Engineer: The target is the N-terminal MTTase domain of tRNA-2-methylthio-N(6)-dimethylallyladenosine synthase from Chloroflexus aurantiacus: RRYYVWTVGCQMNISDSERLEAALQGVGYSPATRPEDASFIVLNSCSVRASAEERILGKLGELVRVKRQHPDTRIVLWGCMVGPNNRSIFADQLPMVDHFVSPSAVDEVVALAPNPIY

The starting design is an 89-residue minibinder: GEEDRRRFEELRREFNRLMRQIARNADDPERLRELIREAQRVAKELGAITKRRGMFVILMAGIRVHAALLPEPLGKRLVKVMKEVVDAN

Predicted complex (target, then binder):
């Protein structure tokens, strides 16, 4: 089982991604260098800056193609981009994303990984 | 309140309707421009109700998702028209 974590944001997002990767390795996942090689994909993203938005949009377009080729790959959008009032609109517009998670403990994101014991 | 929730659901349904129309009109640049402008207006109002800046990002992401599902010439046209409308504002 391989994971792909892509991070855009401040030092807090980078730190959260590092903790997430360590926790995923602790439950038997290995890193993938390309999203098409992963069964679990996490975008750790905060779109508070305009300079980050184009990168986020490009990555989302790439993940549409990944999900078409690998429908069982689980994709999570995690971070302050996700809020209590916008989750339903994200779900409507981003069908390739399986879970939308507000900033939260790393364990909540790890629990979304498929077959974490194997 | 309840009025804000009712308005939010109205706008969400209208936004989804506009996105479907955008996908169906990928071969008509003038129709696309009108639909994308209307979707921008709806996204702005959704941003105001939810107090979230990111509604515009959601609009652009939705259009890119539709473009990726279309035949490549139509998908490229859709993204080009979206950029023209967005950059004009």
């Amino acid at each position: 089982r391989r994971y792909y974590v892509w991070t855009v944001g401040c030092q807090m997002n980078i730190s959260d991604s590092e903790r997430l990767e360590a926790a995923l390795q602790g439950v038997g996942y290995s890193p993938a260098t390309r999203p098409e090689d992963a069964s679990f994909i996490v975008l750790n993203s905060c779109s508070v800056r305009a300079s980050a938005e184009e990168r986020i949009l490009g990555k989302l377009g790439e993940l549409v193609r990944v999900k078409r080729q690998h429908p069982d790959t689980r994709i999570v959008l995690w971070g302050c981009m996700v809020g209590p009032n916008n989750r339903s609109i994200f779900a409507d517009q981003l069908p390739m994303v399986d879970h939308f998670v507000s900033p939260s403990a790393v364990d909540e994101v790890v629990a979304l990984a498929p077959n974490p014991i194997y | 309140g309840e009025e804000d929730r009712r308005r939010f659901e109205e706008l969400r349904r209208e936004f989804n309707r506009l996105m479907r129309q955008i996908a169906r009109n990928a071969d008509d640049p003038e129709r696309l421009r009108e639909l994308i402008r209307e979707a921008q207006r709806v996204a702005k109002e959704l941003g105001a109700i939810t107090k979230r800046r990111g509604m515009f990002v959601i609009l652009m992401a939705g259009i890119r998702v539709h473009a990726a599902l279309l035949p490549e010439p139509l998908g490229k046209r859709l993204v080009k028209v979206m950029k023209e409308v967005v950059d004009a504002n």

Where do they meet?

Analyst: The binder's third helix lies against a largely nonpolar surface that includes target L57, V64, I89, F90 and M96. Its first helix reaches a polar edge at target D92 and Q93. All structures and binding effects here are computed, and none has been tested experimentally.

Engineer: With the start as the running best, what does A68K do in the third helix?

Analyst: Predicted affinity falls. Binder A68 rests against target V64 and has a backbone hydrogen bond with target R68. A long, charged lysine may fit poorly so near target arginines, but the variant has no reliable pose to confirm that.

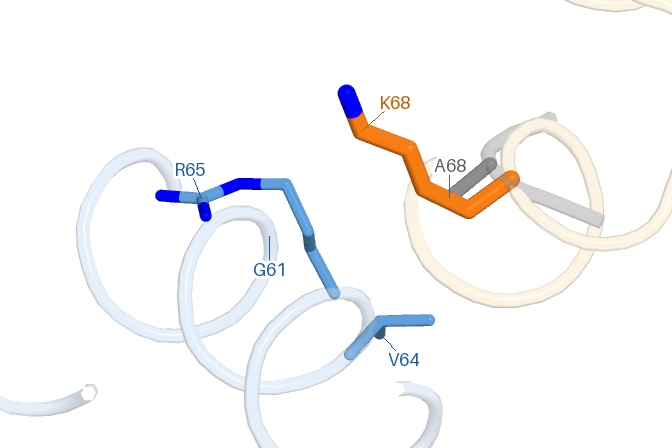
Binder substitution A68K, with the old side chain gray, the new one orange, and target G61, V64 and R65 blue. Only one of the repeated predictions is pictured each time, with dashes for its possible hydrogen bonds; the description keeps to bonds found in a majority of the models.

Engineer: What about I58G with A61W, in the same helix?

Analyst: The pair underperforms in silico. Binder I58 packs against target I89 and F90, while binder A61 just grazes target L57, L60 and L94. Glycine removes a nonpolar side chain and tends to loosen helices, and tryptophan may be too large. With the new pose uncertain, either could be responsible.

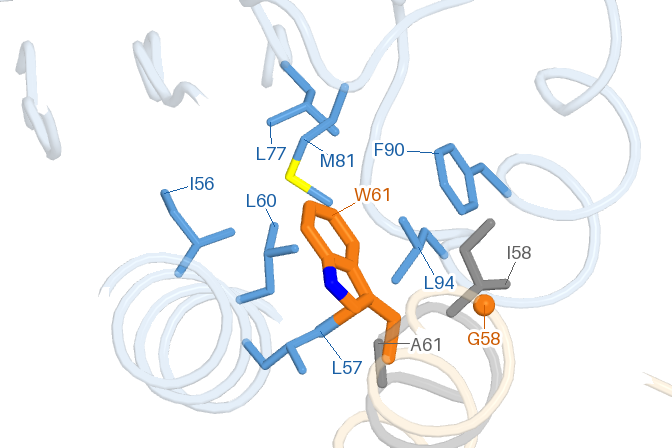
Binder A61W and I58G near target L57, L60, F90 and L94.

Engineer: And T50S in the second helix, with V57T in the third?

Analyst: Computed binding goes down. Binder T50 lightly touches target N85, and binder V57 leans on target E53. Threonine keeps valine's branched shape but adds polarity, which may suit that spot less well. The variant cannot be placed confidently, and the serine's share is unknown.

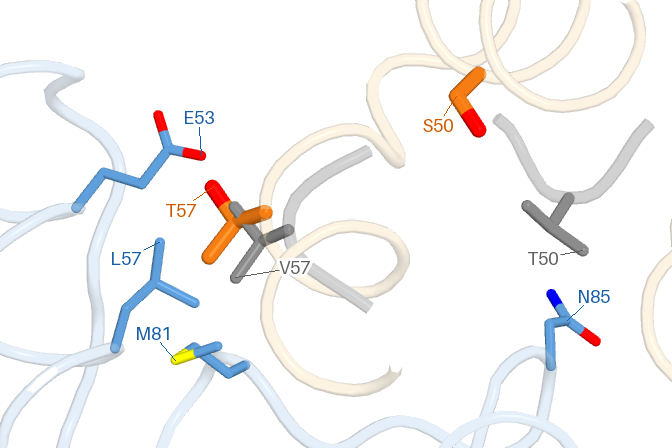
Binder V57T and T50S with target E53, L57, M81 and N85.

Engineer: How does F15N fare in the first helix?

Analyst: Predicted affinity is about unchanged, so the start stays. The binder's phenylalanine lies against target Q93, which asparagine scarcely reaches. Binder N16 loses its hydrogen bond to that glutamine, while binder R52 gains one to the backbone of target C80. The aromatic ring appears dispensable.

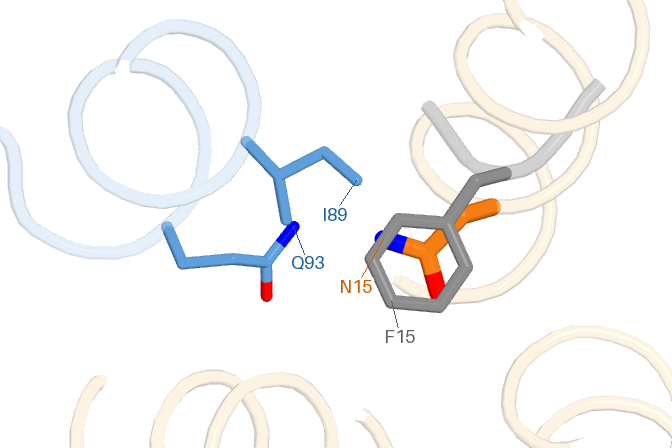
Binder F15N beside target I89 and Q93.

Engineer: What happens next door, with N16H?

Analyst: It is computed to be unfavorable. Binder N16 hydrogen-bonds to target D92 and Q93. A histidine ring may not reproduce the amide's geometry, though no dependable pose shows what it does instead.

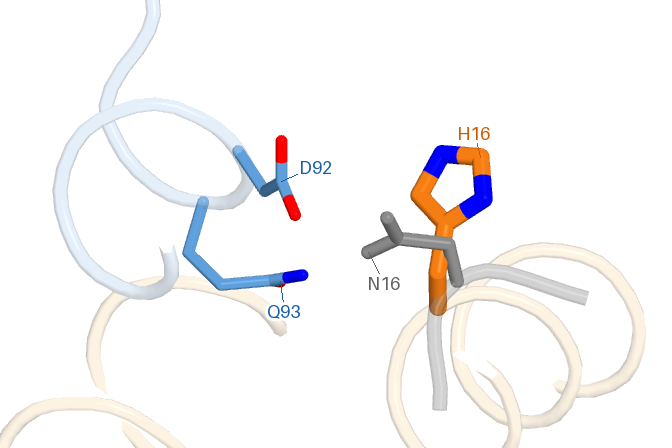
Binder N16H beside target D92 and Q93.

Engineer: Suppose the third helix takes G62Y and L69F.

Analyst: That variant is inferior by the score. Binder G62 only brushes target Q93, and binder L69 sits on target V64. The added rings could crowd the helix away from the target, but their placement is unresolved and their effects cannot be separated.

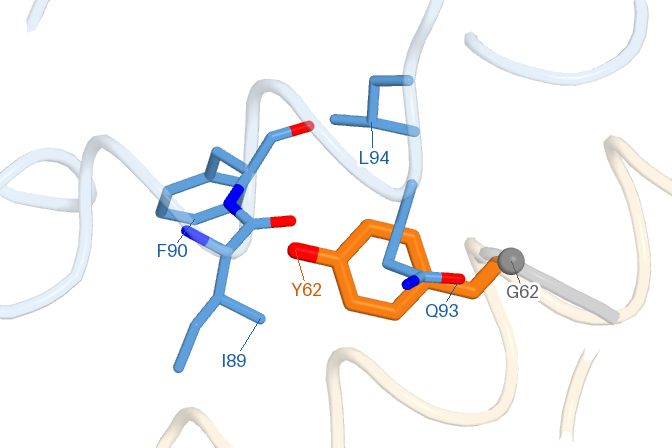
Binder G62Y, laid onto the earlier design's pose, near target I89, F90, Q93 and L94.

Engineer: What if N16H comes with L46V, in the second helix?

Analyst: Computed binding holds about level, and neither is kept. Histidine gives up the asparagine's hydrogen bonds, and binder position 46 has no steady contact either way. Binder R12 shifts from target S88 to I89, while binder F56 and L59 pick up target E53 and Q93, respectively. That packing may compensate, so histidine's cost seems to depend on context.

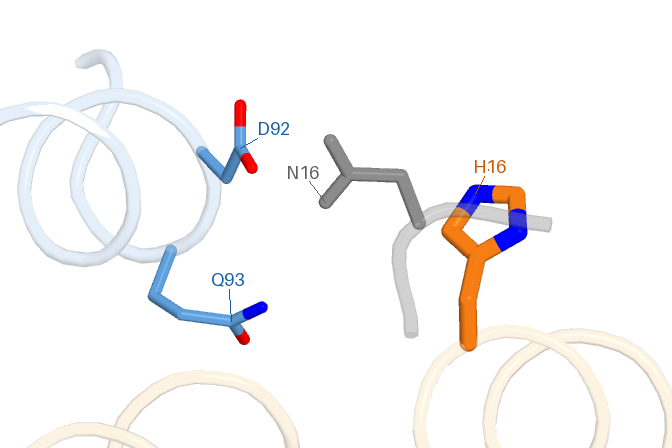
Binder N16H in the paired variant, with target D92 and Q93.

Engineer: How about R53Q, in the loop before the third helix, plus V57K?

Analyst: Predicted affinity drops. Binder R53 has no stable partner here, whereas binder V57 touches target E53. Lysine might seem a match for that glutamate, but no trustworthy pose supports a salt bridge. Losing a nonpolar side chain is one possible cause, and the loop substitution is another.

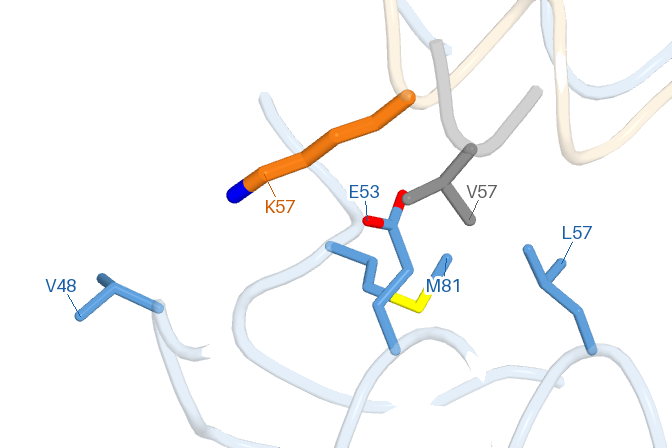
Binder V57K among target V48, E53, L57 and M81.

Engineer: And A61K alone?

Analyst: It underperforms in silico, with no clear pose. The binder's alanine faces target L57, L60 and L94, which offer a charge nothing to pair with. Since the tryptophan-containing variant also suffers, limited room is a plausible shared reason.

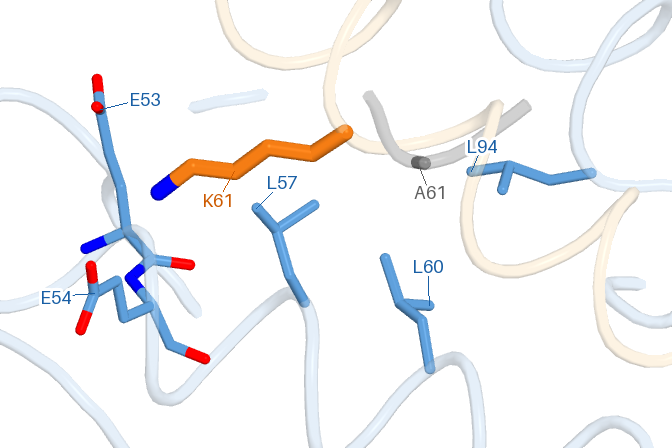
Binder A61K, laid onto the earlier design's pose, near target E53, E54, L57, L60 and L94.

Engineer: What comes of M19L in the first helix, together with R53L?

Analyst: The combination is computed to be unfavorable. Binder M19 hardly reaches target Q93, and binder R53 holds no lasting contact. The variant's pose is uncertain, and the contacts don't explain the loss.

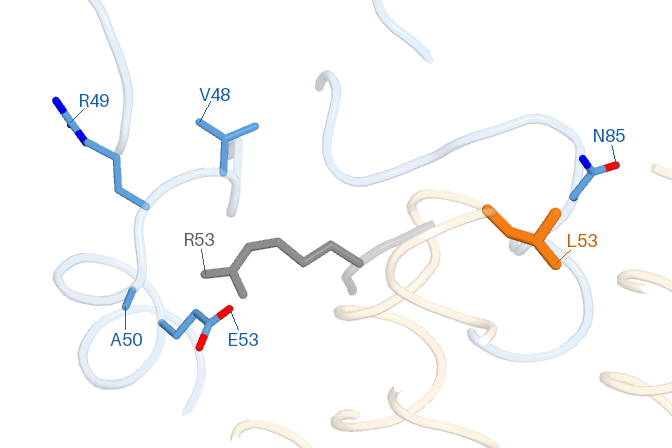
Binder R53L, laid onto the earlier design's pose, near target R49, A50, E53 and N85.

Engineer: What about F15A with K83R, in the fourth helix?

Analyst: Predicted affinity rises, and this becomes the running best. Binder R83 forms a salt bridge with target E54, where lysine has no steady contact, perhaps because arginine reaches farther. Binder A15 leaves target Q93, and binder L59 now packs there. Either substitution could contribute, since neither appears alone.

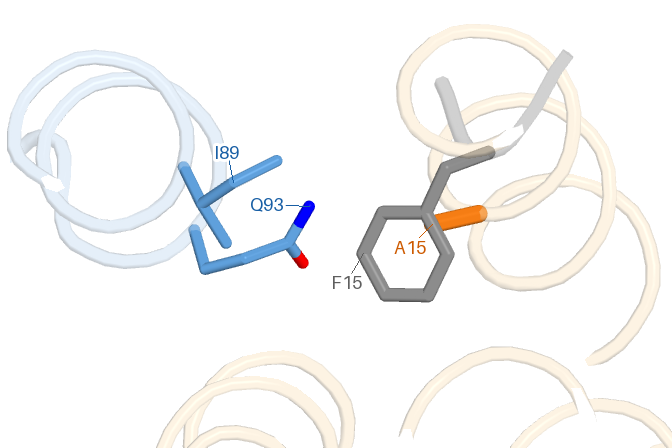
Binder F15A beside target I89 and Q93.

Engineer: On that background, what does R52E do in the loop?

Analyst: Computed binding goes up sharply, and the substitution is carried forward. The binder's arginine hydrogen-bonds to the backbone of target C80. Glutamate instead nestles against target G83, N85 and N86 and hydrogen-bonds to the backbone of N85. A shorter side chain that accepts hydrogen bonds seems to fit this target loop better.

Binder I58 also gains target N86, and binder A68 gains target G61. Together these changes apparently outweigh the loss of binder V65's contact with target P95 and of a salt bridge that binder R53 makes to target E53 in the preceding design.

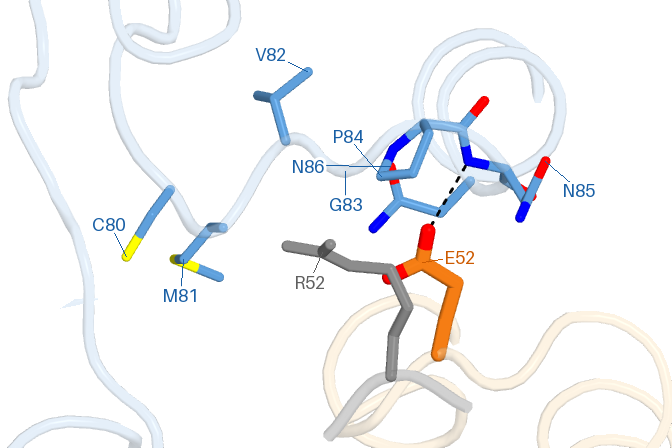
Binder R52E alongside target C80, G83, P84, N85 and N86.

Engineer: How do V65K and A68Q fare in the third helix?

Analyst: They are far inferior by the score. Binder V65 meets target V64 and M96, and binder A68 lies against target G61 and V64. Long polar side chains probably suit this close, nonpolar surface badly, although there is no reliable pose and no way to divide the blame.

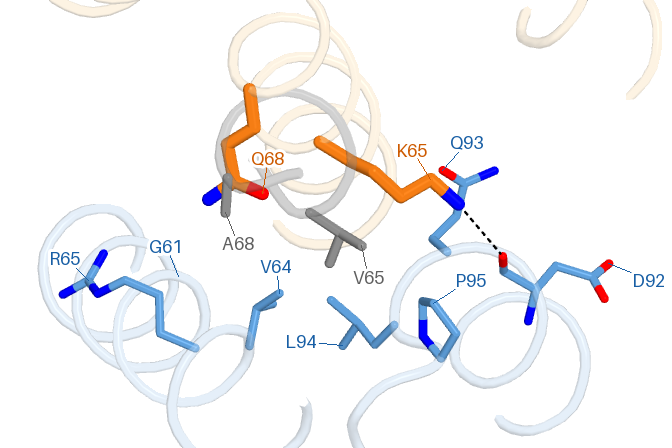
Binder V65K and A68Q near target G61, V64, R65, L94 and P95.

Engineer: And V65M?

Analyst: Predicted affinity falls. Methionine keeps target V64 and M96 and adds target L60 and L94. However, binder M55, A68 and L69 lose their packing against target I89, G61 and V64, respectively. The longer side chain may gain local contact at the expense of how the whole helix sits.

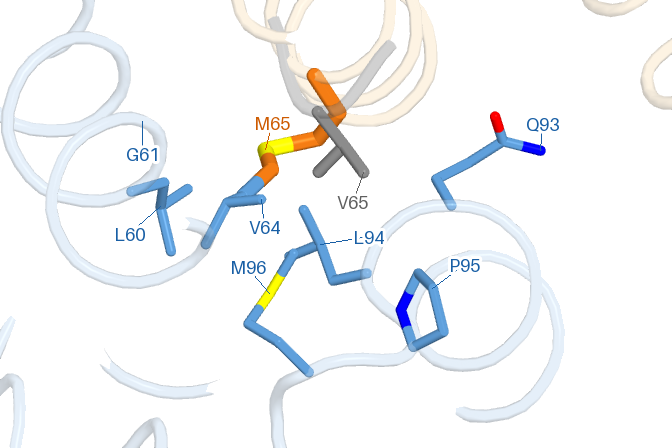
Binder V65M among target L60, V64, L94 and M96.

Engineer: What does R53P do?

Analyst: It makes little difference in silico, and the running best stands. Neither side chain steadily engages the target, and the binder's loop appears to tolerate proline's restricted backbone.

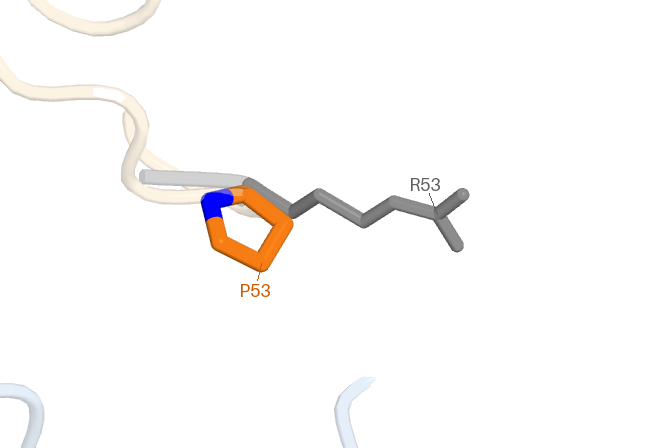
Binder R53P, with no target residue close enough to be drawn.

Engineer: What about E52D with L59F?

Analyst: Computed binding stays about the same, so the pair is not kept. Aspartate hydrogen-bonds to target N86 in place of glutamate's broader contacts. Phenylalanine retains leucine's contact with target Q93 and adds target I89, while binder A68 shifts from target V64 to R65. Either acid may serve, or the ring may offset a loss in the loop.

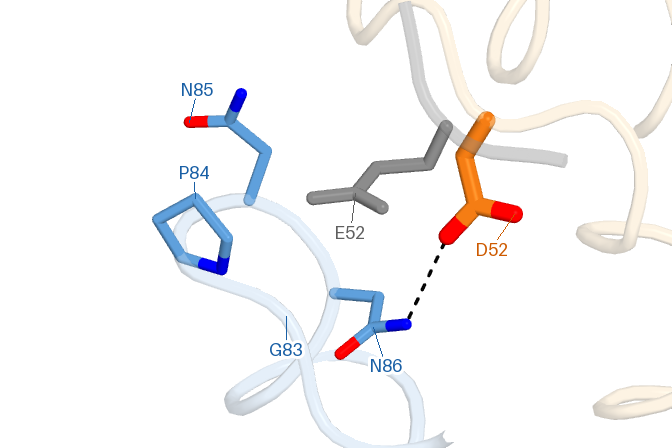
Binder E52D beside target G83, P84, N85 and N86.

Engineer: And V57F?

Analyst: It outperforms the running best in silico and replaces it. Valine packs only against target E53, whereas phenylalanine also reaches target I56, L57 and M81. The ring probably covers nonpolar surface that valine leaves open, which would also fit the poorer variants carrying threonine or lysine here. Binder A68 loses contact with target V64.

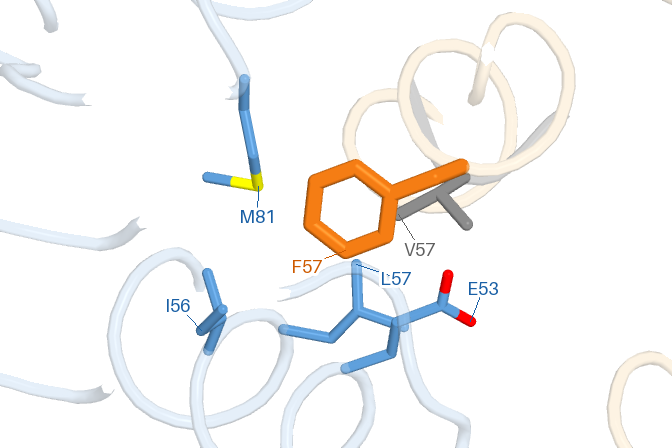
Binder V57F among target E53, I56, L57 and M81.

Engineer: With that in place, what does A68L do?

Analyst: Computed binding goes down. Binder A68 touches target G61 and has a backbone hydrogen bond with target R65. Leucine contacts target G61 and V64 but lacks that bond, and binder L69 loses its hold on target V64. As with lysine and glutamine here, size may be the problem.

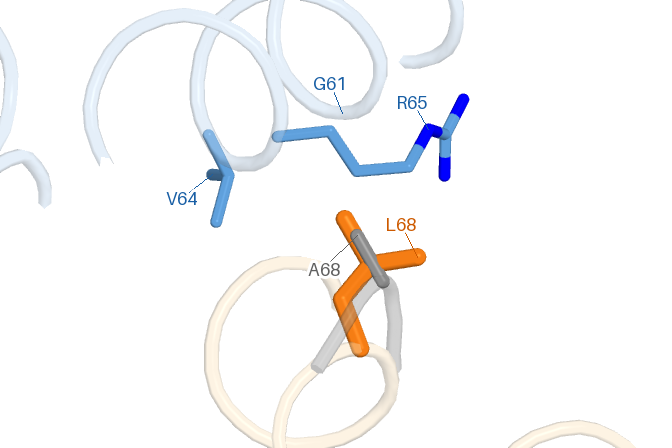
Binder A68L beside target G61, V64 and R65.

Engineer: How about R12K with M19E, in the first helix?

Analyst: That variant is inferior by the score. Lysine preserves arginine's salt bridge to target D92 and packing against target I89. It stops packing against that aspartate but adds a hydrogen bond to target S88. Binder position 19 only skims target Q93 either way.

Elsewhere, binder L46 and V65 gain target I89 and L60, respectively, while binder M60 loses target L57. These mixed changes don't clearly explain the decline.

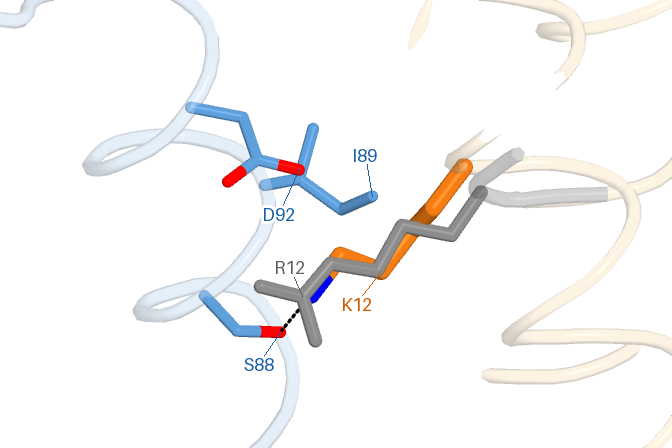
Binder R12K beside target S88, I89 and D92.

Engineer: Which design is best overall?

Analyst: The one carrying F15A, R52E, V57F and K83R. Its predicted affinity is far above the start's, and its interface is modeled with confidence. Its sequence is: GEEDRRRFEELRREANRLMRQIARNADDPERLRELIREAQRVAKELGAITKERGMFFILMAGIRVHAALLPEPLGKRLVKVMREVVDAN

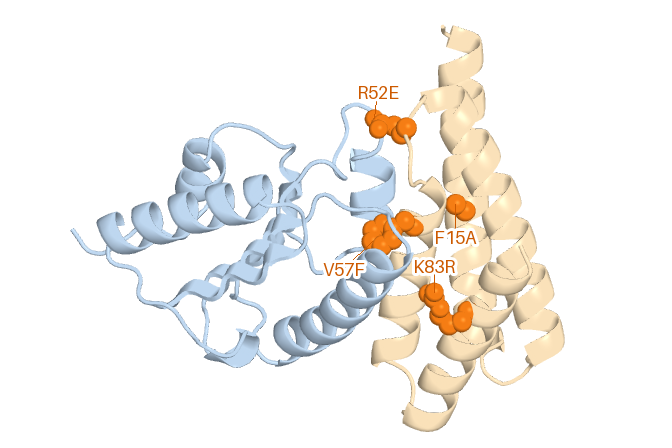
The whole final complex, with the target pale blue, the binder pale orange, and side chains that differ from the start as orange spheres.

Engineer: So what does this target want from a binder?

Analyst: The predictions most clearly favor glutamate at binder position 52, against the target loop from G83 to N86, and phenylalanine at binder position 57, against target I56, L57 and M81. Nonpolar binder residues carry much of the rest, with F8, M55 and I58 around target I89, and V65 and L69 around target V64.

At the edges, the favored design pairs binder R12 with target D92, binder R83 with target E54, and binder N16 with target D92 and Q93, though their individual worth is less certain. Binder position 15 needs no ring, and position 53 tolerates proline.

Along the binder's third helix, the predictions favor keeping positions 61 and 68 small, probably 62 as well, and valine at 65. They argue against lysine on this nonpolar face, and against added bulk that costs neighboring residues their packing.